# A minibinder for a Roadblock/LAMTOR2 domain

An exposed strand of glycines and isoleucines poses an awkward chemical problem: it offers backbone that needs hydrogen-bond partners, but few side chains to grip. Beside it lies a helix mixing greasy and charged residues. A 79-residue minibinder must satisfy both surfaces on this Roadblock/LAMTOR2 domain-containing protein from an Armatimonadota bacterium. Every structure and outcome here comes from computation, not from an assay.

Target sequence: MDSQDVDPREMIRRLRELALTVSPAEVGVPDDAGIWAVVMEIEVSGETATLVGMADGTASLYISSGGGIIGGGDHEVVRAAAQGLVEVAQRADTAAAEPVPDDLPYPAAGSVRFYFRSGALTTTAEVTEEEVADPSHSLHDVFASGHRLLEKLRLAVESQQADDS

Starting binder: DDDDDDDDDSKREKAKELIRRLIANSKDPRIREFGRRLLKFLRPGASTVIIKEVLRFLAELDPPVIGIKDDDDIDEFLR

Backbone model:
């Protein structure tokens, strides 16, 4: 207790870092696989929302202030939306994505940051929200699919609240 | 038509039990409130790798209540 005051916000940072760094082997993914996970991060009112969608239907939402939804892929519509996000990313032009900086940066205000987990390789791209909202942008479909997953995840958790109480 | 043959469900229930012990026994009200929120955040779809990271964090948050020292203890607890 006294030697390590672990902040609840620190758990969220660690779960975000896990999504970005977990080895493919640990989640049953070949090192040479295509994209198997997409992370979409948006700055909202001084906090970052980190959405994770994986090929196996795993889905999570992490809020940098210490909240979130951890492992929401139990609901069929969420699982399908997570799988859909990954499939969209597999078809998208991600050539502008770059190696991930060591400090795993959060997006700037007004921007969206994507991470793409492709086998053992992780790449990232940051674009303004205005740019990526344009249907002609190469990552627009990934952005739109990410927002669909976010909405399904939030709705599914709200509809299931009674069983957890 | 029983679909409860998923091993991850067992691990998630074990993790939830540990969180409930945190809520009941932690002497820090901020940690108890965190445990209550974590029960709402932790969904049945959480994978084993996520569950392990949550347990690592809980073990650091309130070591006397959680009683897990390292990854070997985590693996044994989830067995």
């Amino acid at each position: 207790m006294d030697s390590q005051d672990v902040d609840p916000r620190e758990m969220i940072r660690r779960l975000r870092e896990l999504a970005l760094t977990v080895s493919p082997a640990e989640v049953g993914v070949p090192d040479d696989a295509g994209i198997w996970a997409v992370v979409m991060e948006i700055e909202v009112s001084g906090e970052t929302a980190t959405l994770v969608g994986m090929a196996d239907g795993t889905a999570s939402l992490y809020i940098s202030s210490g909240g979130g939804i951890i492992g929401g892929g139990d609901h069929e519509v969420v699982r399908a939306a997570a799988q859909g996000l990954v499939e969209v990313a597999q078809r998208a032009d991600t050539a502008a994505a770059e190696p991930v900086p060591d400090d795993l940066p959060y997006p700037a205000a007004g921007s969206v940051r994507f991470y793409f987990r492709s086998g053992a390789l992780t790449t990232t791209a940051e674009v303004t929200e205005e740019e990526v909202a344009d249907p002609s942008h190469s990552l627009h479909d990934v952005f739109a699919s990410g927002h669909r997953l976010l909405e399904k995840l939030r709705l599914a958790v709200e509809s299931q609240q009674a069983d957890d109480s | 038509d029983d679909d409860d043959d998923d091993d991850d469900d067992s691990k998630r229930e074990k993790a939830k039990e540990l969180i409930r012990r945190l809520i009941a026994n932690s002497k820090d009200p901020r940690i108890r409130e965190f445990g209550r929120r974590l029960l709402k955040f932790l969904r049945p779809g959480a994978s084993t790798v996520i569950i392990k990271e949550v347990l690592r964090f809980l073990a650091e948050l309130d070591p006397p209540v959680i009683g897990i020292k390292d990854d070997d203890d985590i693996d044994e607890f989830l067995r």

The binder's second and third helices rest against the target's P8 to L18, while the loop between them follows the target's I69 to G72. Each mutant is built on the incumbent, the best design so far, and compared with it. The starting binder is the first incumbent, and swapped positions always belong to the binder.

## R to V at position 43, F to A at position 57

R43, in the loop, lies along the target's I69 to G72. F57, in the third helix, covers the target's E10, M11 and R14. Computationally, this mutant binds far less favorably than the incumbent.

V43 keeps the backbone hydrogen bond to the target's I70 but packs only against G71, and A57 reaches only M11. Shrinking both side chains probably uncovers too much surface. The binder's D9 also approaches the target's like-charged D74.

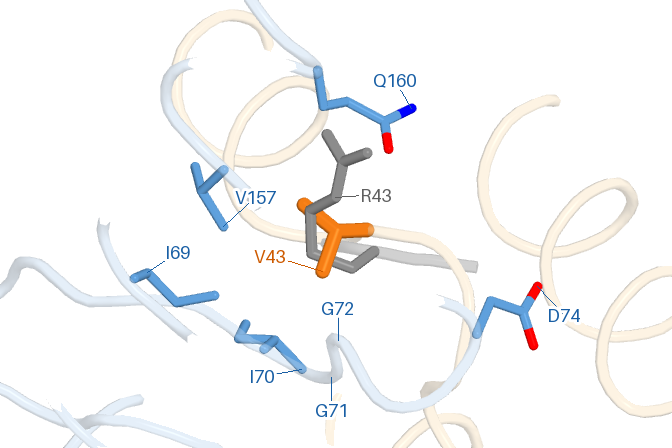
R to V at position 43 near the target's I69 to G72, with the old side chain gray, the new one orange and target residues blue. The close-ups each come from a single predicted structure, whose polar contacts are dashed; the description keeps to bonds found in a majority of the models.

## V to P at position 49, V to I at position 54

Both valines sit in the third helix: V49 contacts the target's L18 and E26, and V54 grazes its L15. Predicted affinity improves, and this mutant becomes the incumbent.

P49 meets the target's V22 and E26, I54 reaches its I70, and the binder's R43 gains a hydrogen bond to H75. Isoleucine's extra carbon may fill a gap, and proline may steady the helix's beginning, but neither swap can be credited alone.

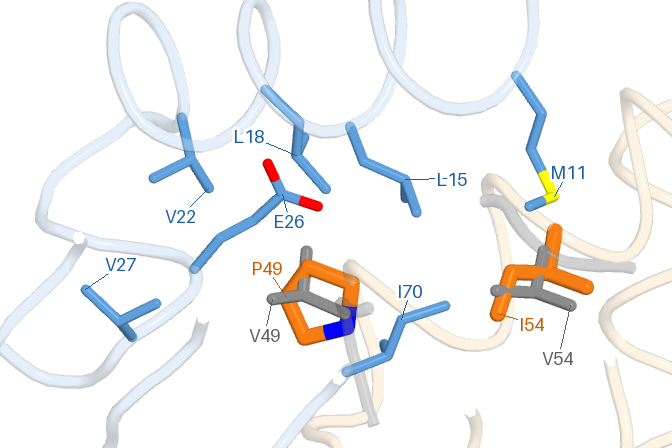
V to P at position 49 and V to I at position 54, with the target's L18, V22, E26 and I70.

## L to F at position 38, L to F at position 61

L38, in the second helix, rests on the target's M11, and L61, in the third, on its V6. For predicted binding, the pair is strongly detrimental.

Both rings retain those partners. F38 also reaches the target's I70, while the binder's I54 shifts from I70 to M11, suggesting that the added bulk crowds the existing packing.

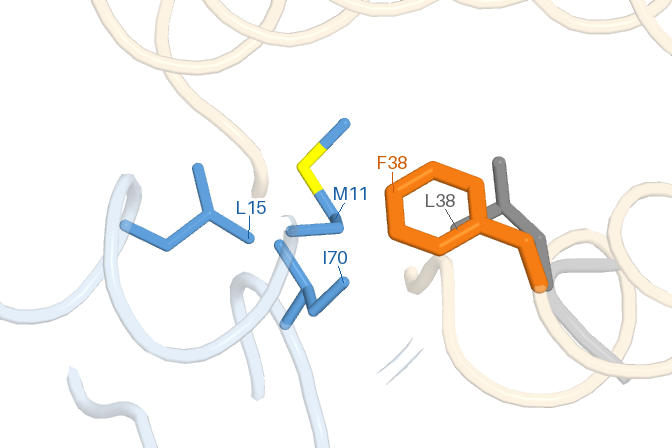
L to F at position 38, with the target's M11, L15 and I70.

## I to E at position 54, E to R at position 60

I54 packs against the target's I70, and E60, farther along the third helix, forms a salt bridge with its R14. The modelled hold on the target becomes much looser.

No reliable bound arrangement emerges. Plausibly, glutamate is costly to bury beside nonpolar residues, and arginine repels the target's R14.

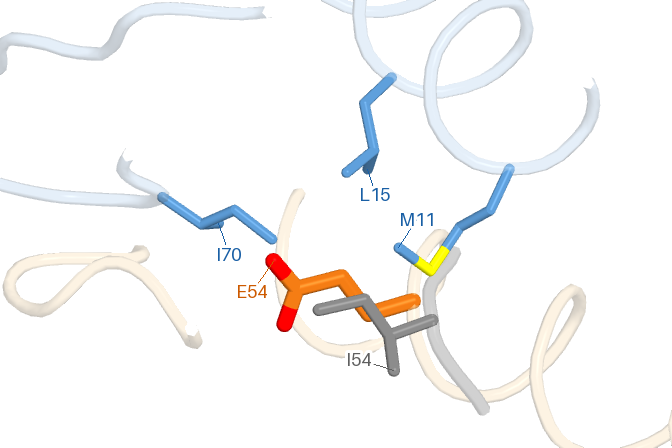
I to E at position 54, laid onto the incumbent's pose near the target's M11, L15 and I70.

## L to M at position 42, F to M at position 57

L42, in the loop, contacts the target's I70, and F57 spans its E10, M11 and R14. These swaps are predicted to make binding far worse.

M42 hardly reaches I70, and M57 trades E10 for L15. The binder's G45 also loses its backbone bond to the target's G71. Flexible methionines may seat the binder less firmly.

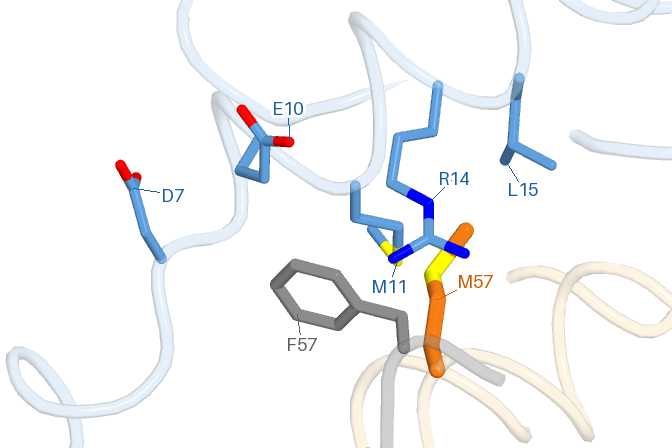
F to M at position 57, with the target's E10, M11, R14 and L15.

## E to F at position 60, L to M at position 61

E60 pairs with the target's R14, and L61 touches its V6. One would expect this mutant to bind much more weakly than the incumbent.

M61 still meets V6, but F60 finds no lasting partner. The missing salt bridge is the likeliest explanation.

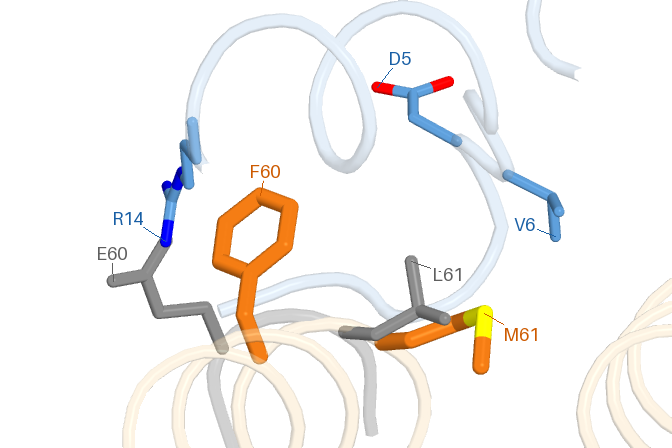
E to F at position 60 and L to M at position 61, with the target's D5, V6 and R14.

## F to D at position 34, R to K at position 43

F34, in the second helix, covers the target's P8 and M11. In the incumbent, R43 follows the target's strand, forms a salt bridge with D74 and hydrogen-bonds to H75. The computed binding compares very unfavorably with the incumbent's.

D34 only skims the target's V6 and P8, and K43, though still positive, engages neither D74 nor H75. A small, charged aspartate is probably poor cover for a greasy patch.

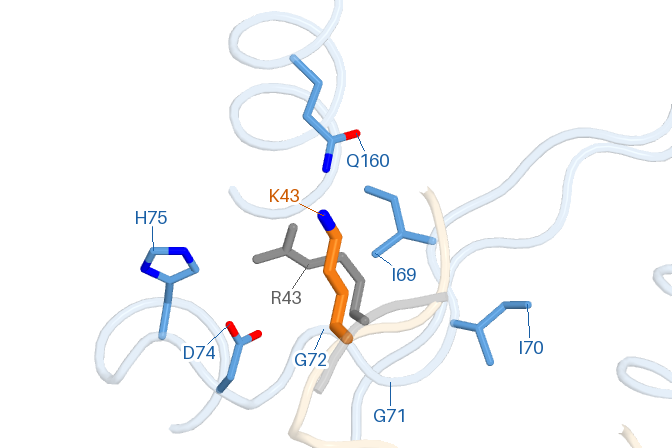
R to K at position 43, with the target's I69 to G72, D74 and H75.

## I to L at position 50, E to Q at position 53

In the third helix, I50 brushes the target's L15, L18, S60, Y62 and I70. E53 lies against its R14 and L15, forming a salt bridge with the arginine. Predicted affinity is severely compromised.

The complex has no dependable geometry. Both swaps look conservative, but glutamine removes a charge and leucine moves a branch point, and either could matter.

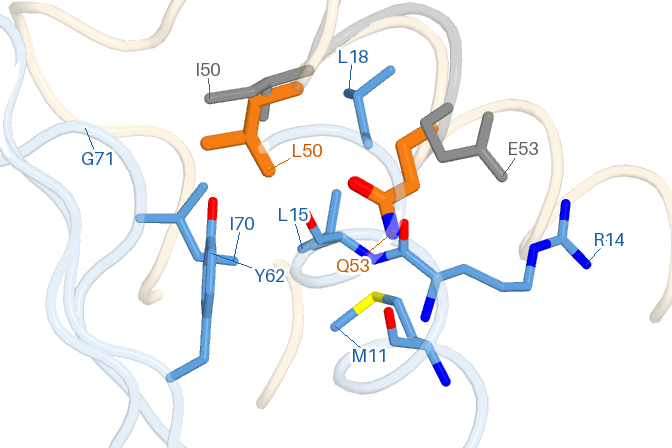
I to L at position 50 and E to Q at position 53, laid onto the incumbent's pose near the target's R14, L15 and Y62.

## E to Y at position 53, E to Q at position 60

These glutamates both form salt bridges with the target's R14. As far as modelled binding goes, replacing them is highly detrimental.

The mutant has no trustworthy placement on the target. Tyrosine and glutamine can hydrogen-bond but are neutral, so the loss of charge pairing is a reasonable suspect.

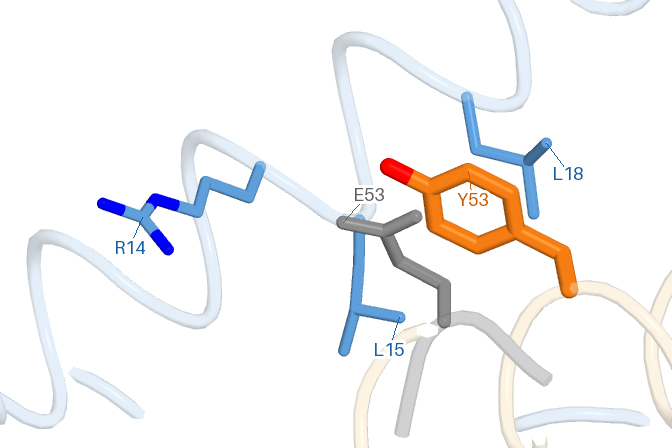
E to Y at position 53, with the target's R14, L15 and L18.

## F to Y at position 41, L to N at position 42

F41 ends the second helix, lying on the target's G67, G68 and I70 and making a backbone bond to I70. L42 also packs against that isoleucine. The predicted effect is a far looser hold.

The binding arrangement is too uncertain to interpret. Asparagine may be too polar beside the target's I70, though tyrosine's hydroxyl could also contribute.

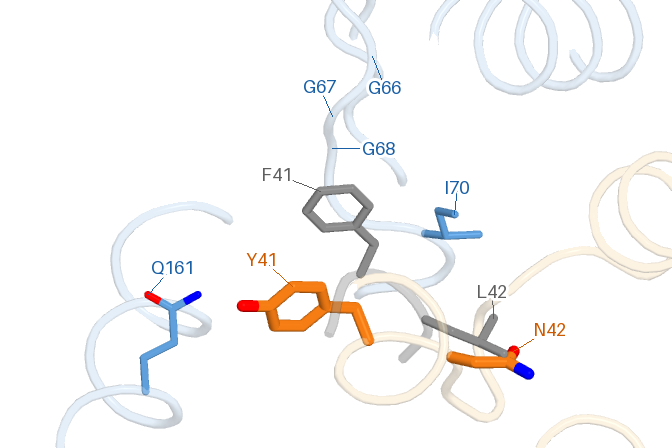
F to Y at position 41 and L to N at position 42, laid onto the incumbent's pose near the target's G66 to G68 and I70.

## R to F at position 30, F to M at position 57

R30, in the second helix, lightly touches the target's V6, while F57 covers its E10, M11 and R14. In the prediction, this pair makes the binder bind far worse.

No convincing complex forms, so contacts cannot explain the result. Losing the ring at position 57 is a recurring suspect.

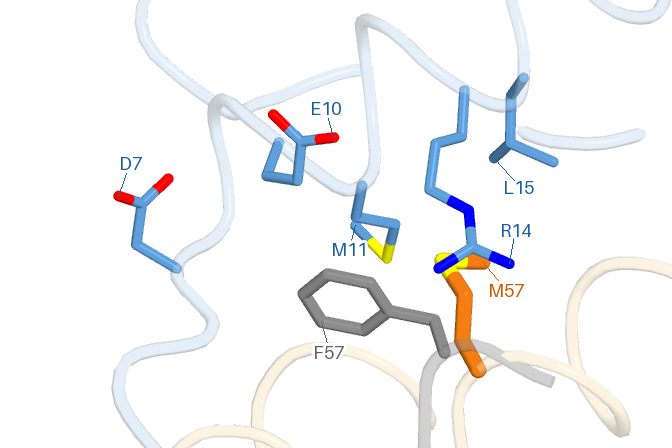
F to M at position 57, with the target's D7, E10, M11 and R14.

## F to Y at position 34, R to T at position 43

F34 sits on the target's P8 and M11, and R43 stretches from its I69 to H75. This mutant is expected to bind much more weakly.

Y34 contacts V6 and P8, and both it and the binder's L38 leave the target's M11. T43 adds hydrogen bonds to the target's backbone but loses D74 and H75. The new bonds apparently cannot offset these losses.

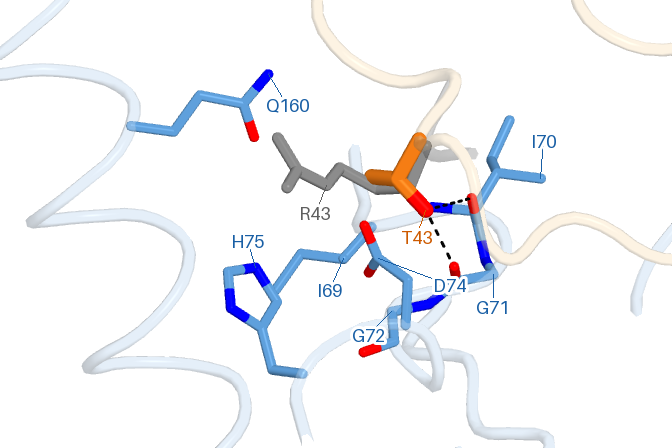
R to T at position 43, with the target's I69 to G72, D74 and H75.

## R to M at position 43, F to M at position 57

R43 makes polar contacts with the target's D74 and H75, and F57 rests on its E10, M11 and R14. Computationally, the mutant binds less favorably than the incumbent.

M43 follows the target's strand and reaches V157 and Q160, while M57 again exchanges E10 for L15. The decline is milder than with the other M57 mutants, perhaps because the new packing partly compensates.

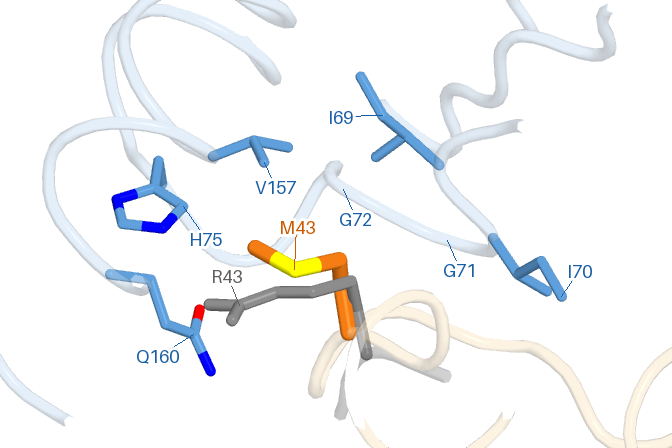
R to M at position 43, with the target's I69 to G72, V157 and Q160.

## R to L at position 43, L to M at position 61

R43 runs along the target's I69 to G72 and on to D74 and H75, and L61 meets its V6. Predicted affinity is compromised.

L43 contacts the target's I69, G72 and V157, M61 scarcely touches V6, and the binder's P49 leaves V22. Thinner packing in several places may add up.

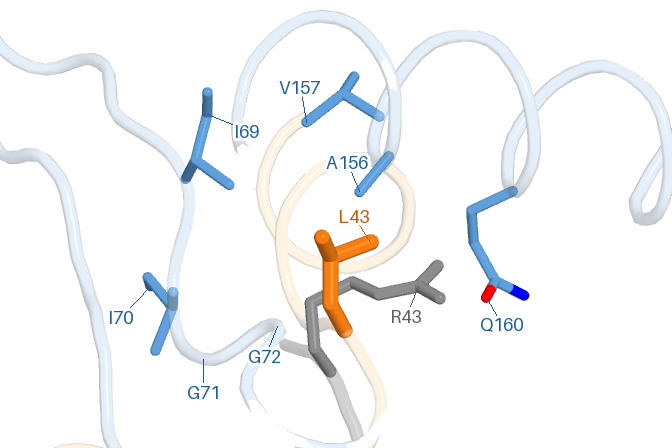
R to L at position 43, with the target's I69 to G72 and V157.

## R to I at position 43, I to L at position 54

R43 and I54 both pack against the target's I70, with R43 also bonding to its backbone. For predicted binding, these swaps are very detrimental.

I43 holds no stable contact, L54 turns to the target's M11, and the binder's G45 loses its bond to G71. Like valine and threonine, isoleucine branches next to the backbone, which may suit this loop poorly.

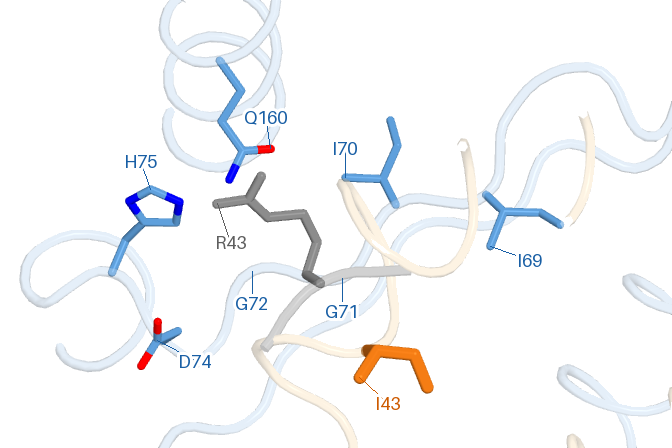
R to I at position 43, with the target's I69 to G72, D74 and H75.

## F to Q at position 41, R to Q at position 43

F41 lies over the target's G67, G68 and I70, and R43 spans its I69 to G72, D74 and H75. The modelled hold becomes tighter, and this mutant is the new incumbent.

Q41 hydrogen-bonds to the backbone of the target's G66. Q43 keeps the strand contacts while giving up D74 and H75, and the binder's A46 gains a backbone bond to G71. Slender side chains with polar tips seem suited to exposed backbone, although the swaps' contributions cannot be separated.

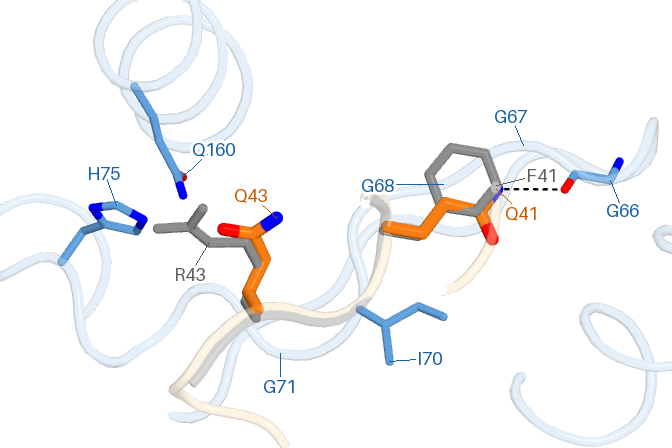
F to Q at position 41 and R to Q at position 43, with the target's G66 to G68, I70 and G71.

## The resulting design

The best design carries P49, I54, Q41 and Q43. It is predicted to bind far better than the starting binder, with a confidently modelled interface.

Final binder: DDDDDDDDDSKREKAKELIRRLIANSKDPRIREFGRRLLKQLQPGASTPIIKEILRFLAELDPPVIGIKDDDDIDEFLR

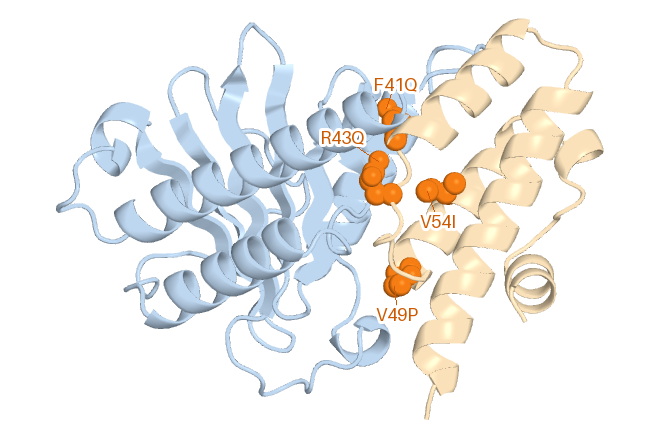
The final complex, with the target pale blue, the binder pale orange and side chains that differ from the start as orange spheres.

## What the target wants

Because the swaps come in pairs, preferences at single positions are inferences. Along the target's strand, the predictions favor backbone bonds from binder positions 41 and 43 to I70, and from 45 and 46 to G71. Glutamines at 41 and 43 work together, so a positive charge at 43 appears dispensable. Binder residues L42 and I54 supply nonpolar packing against the target's I70, and P49 meets its V22.

On the target's helix and nearby V6, the predictions favor phenylalanines at binder positions 34 and 57, leucines at 38 and 61, and glutamates at 53 and 60 to pair with R14. They disfavor removing either acid, adding rings at 38 and 61, putting charged or polar groups at 34, 42 or 54, replacing the ring at 57, and placing valine, threonine or isoleucine at 43.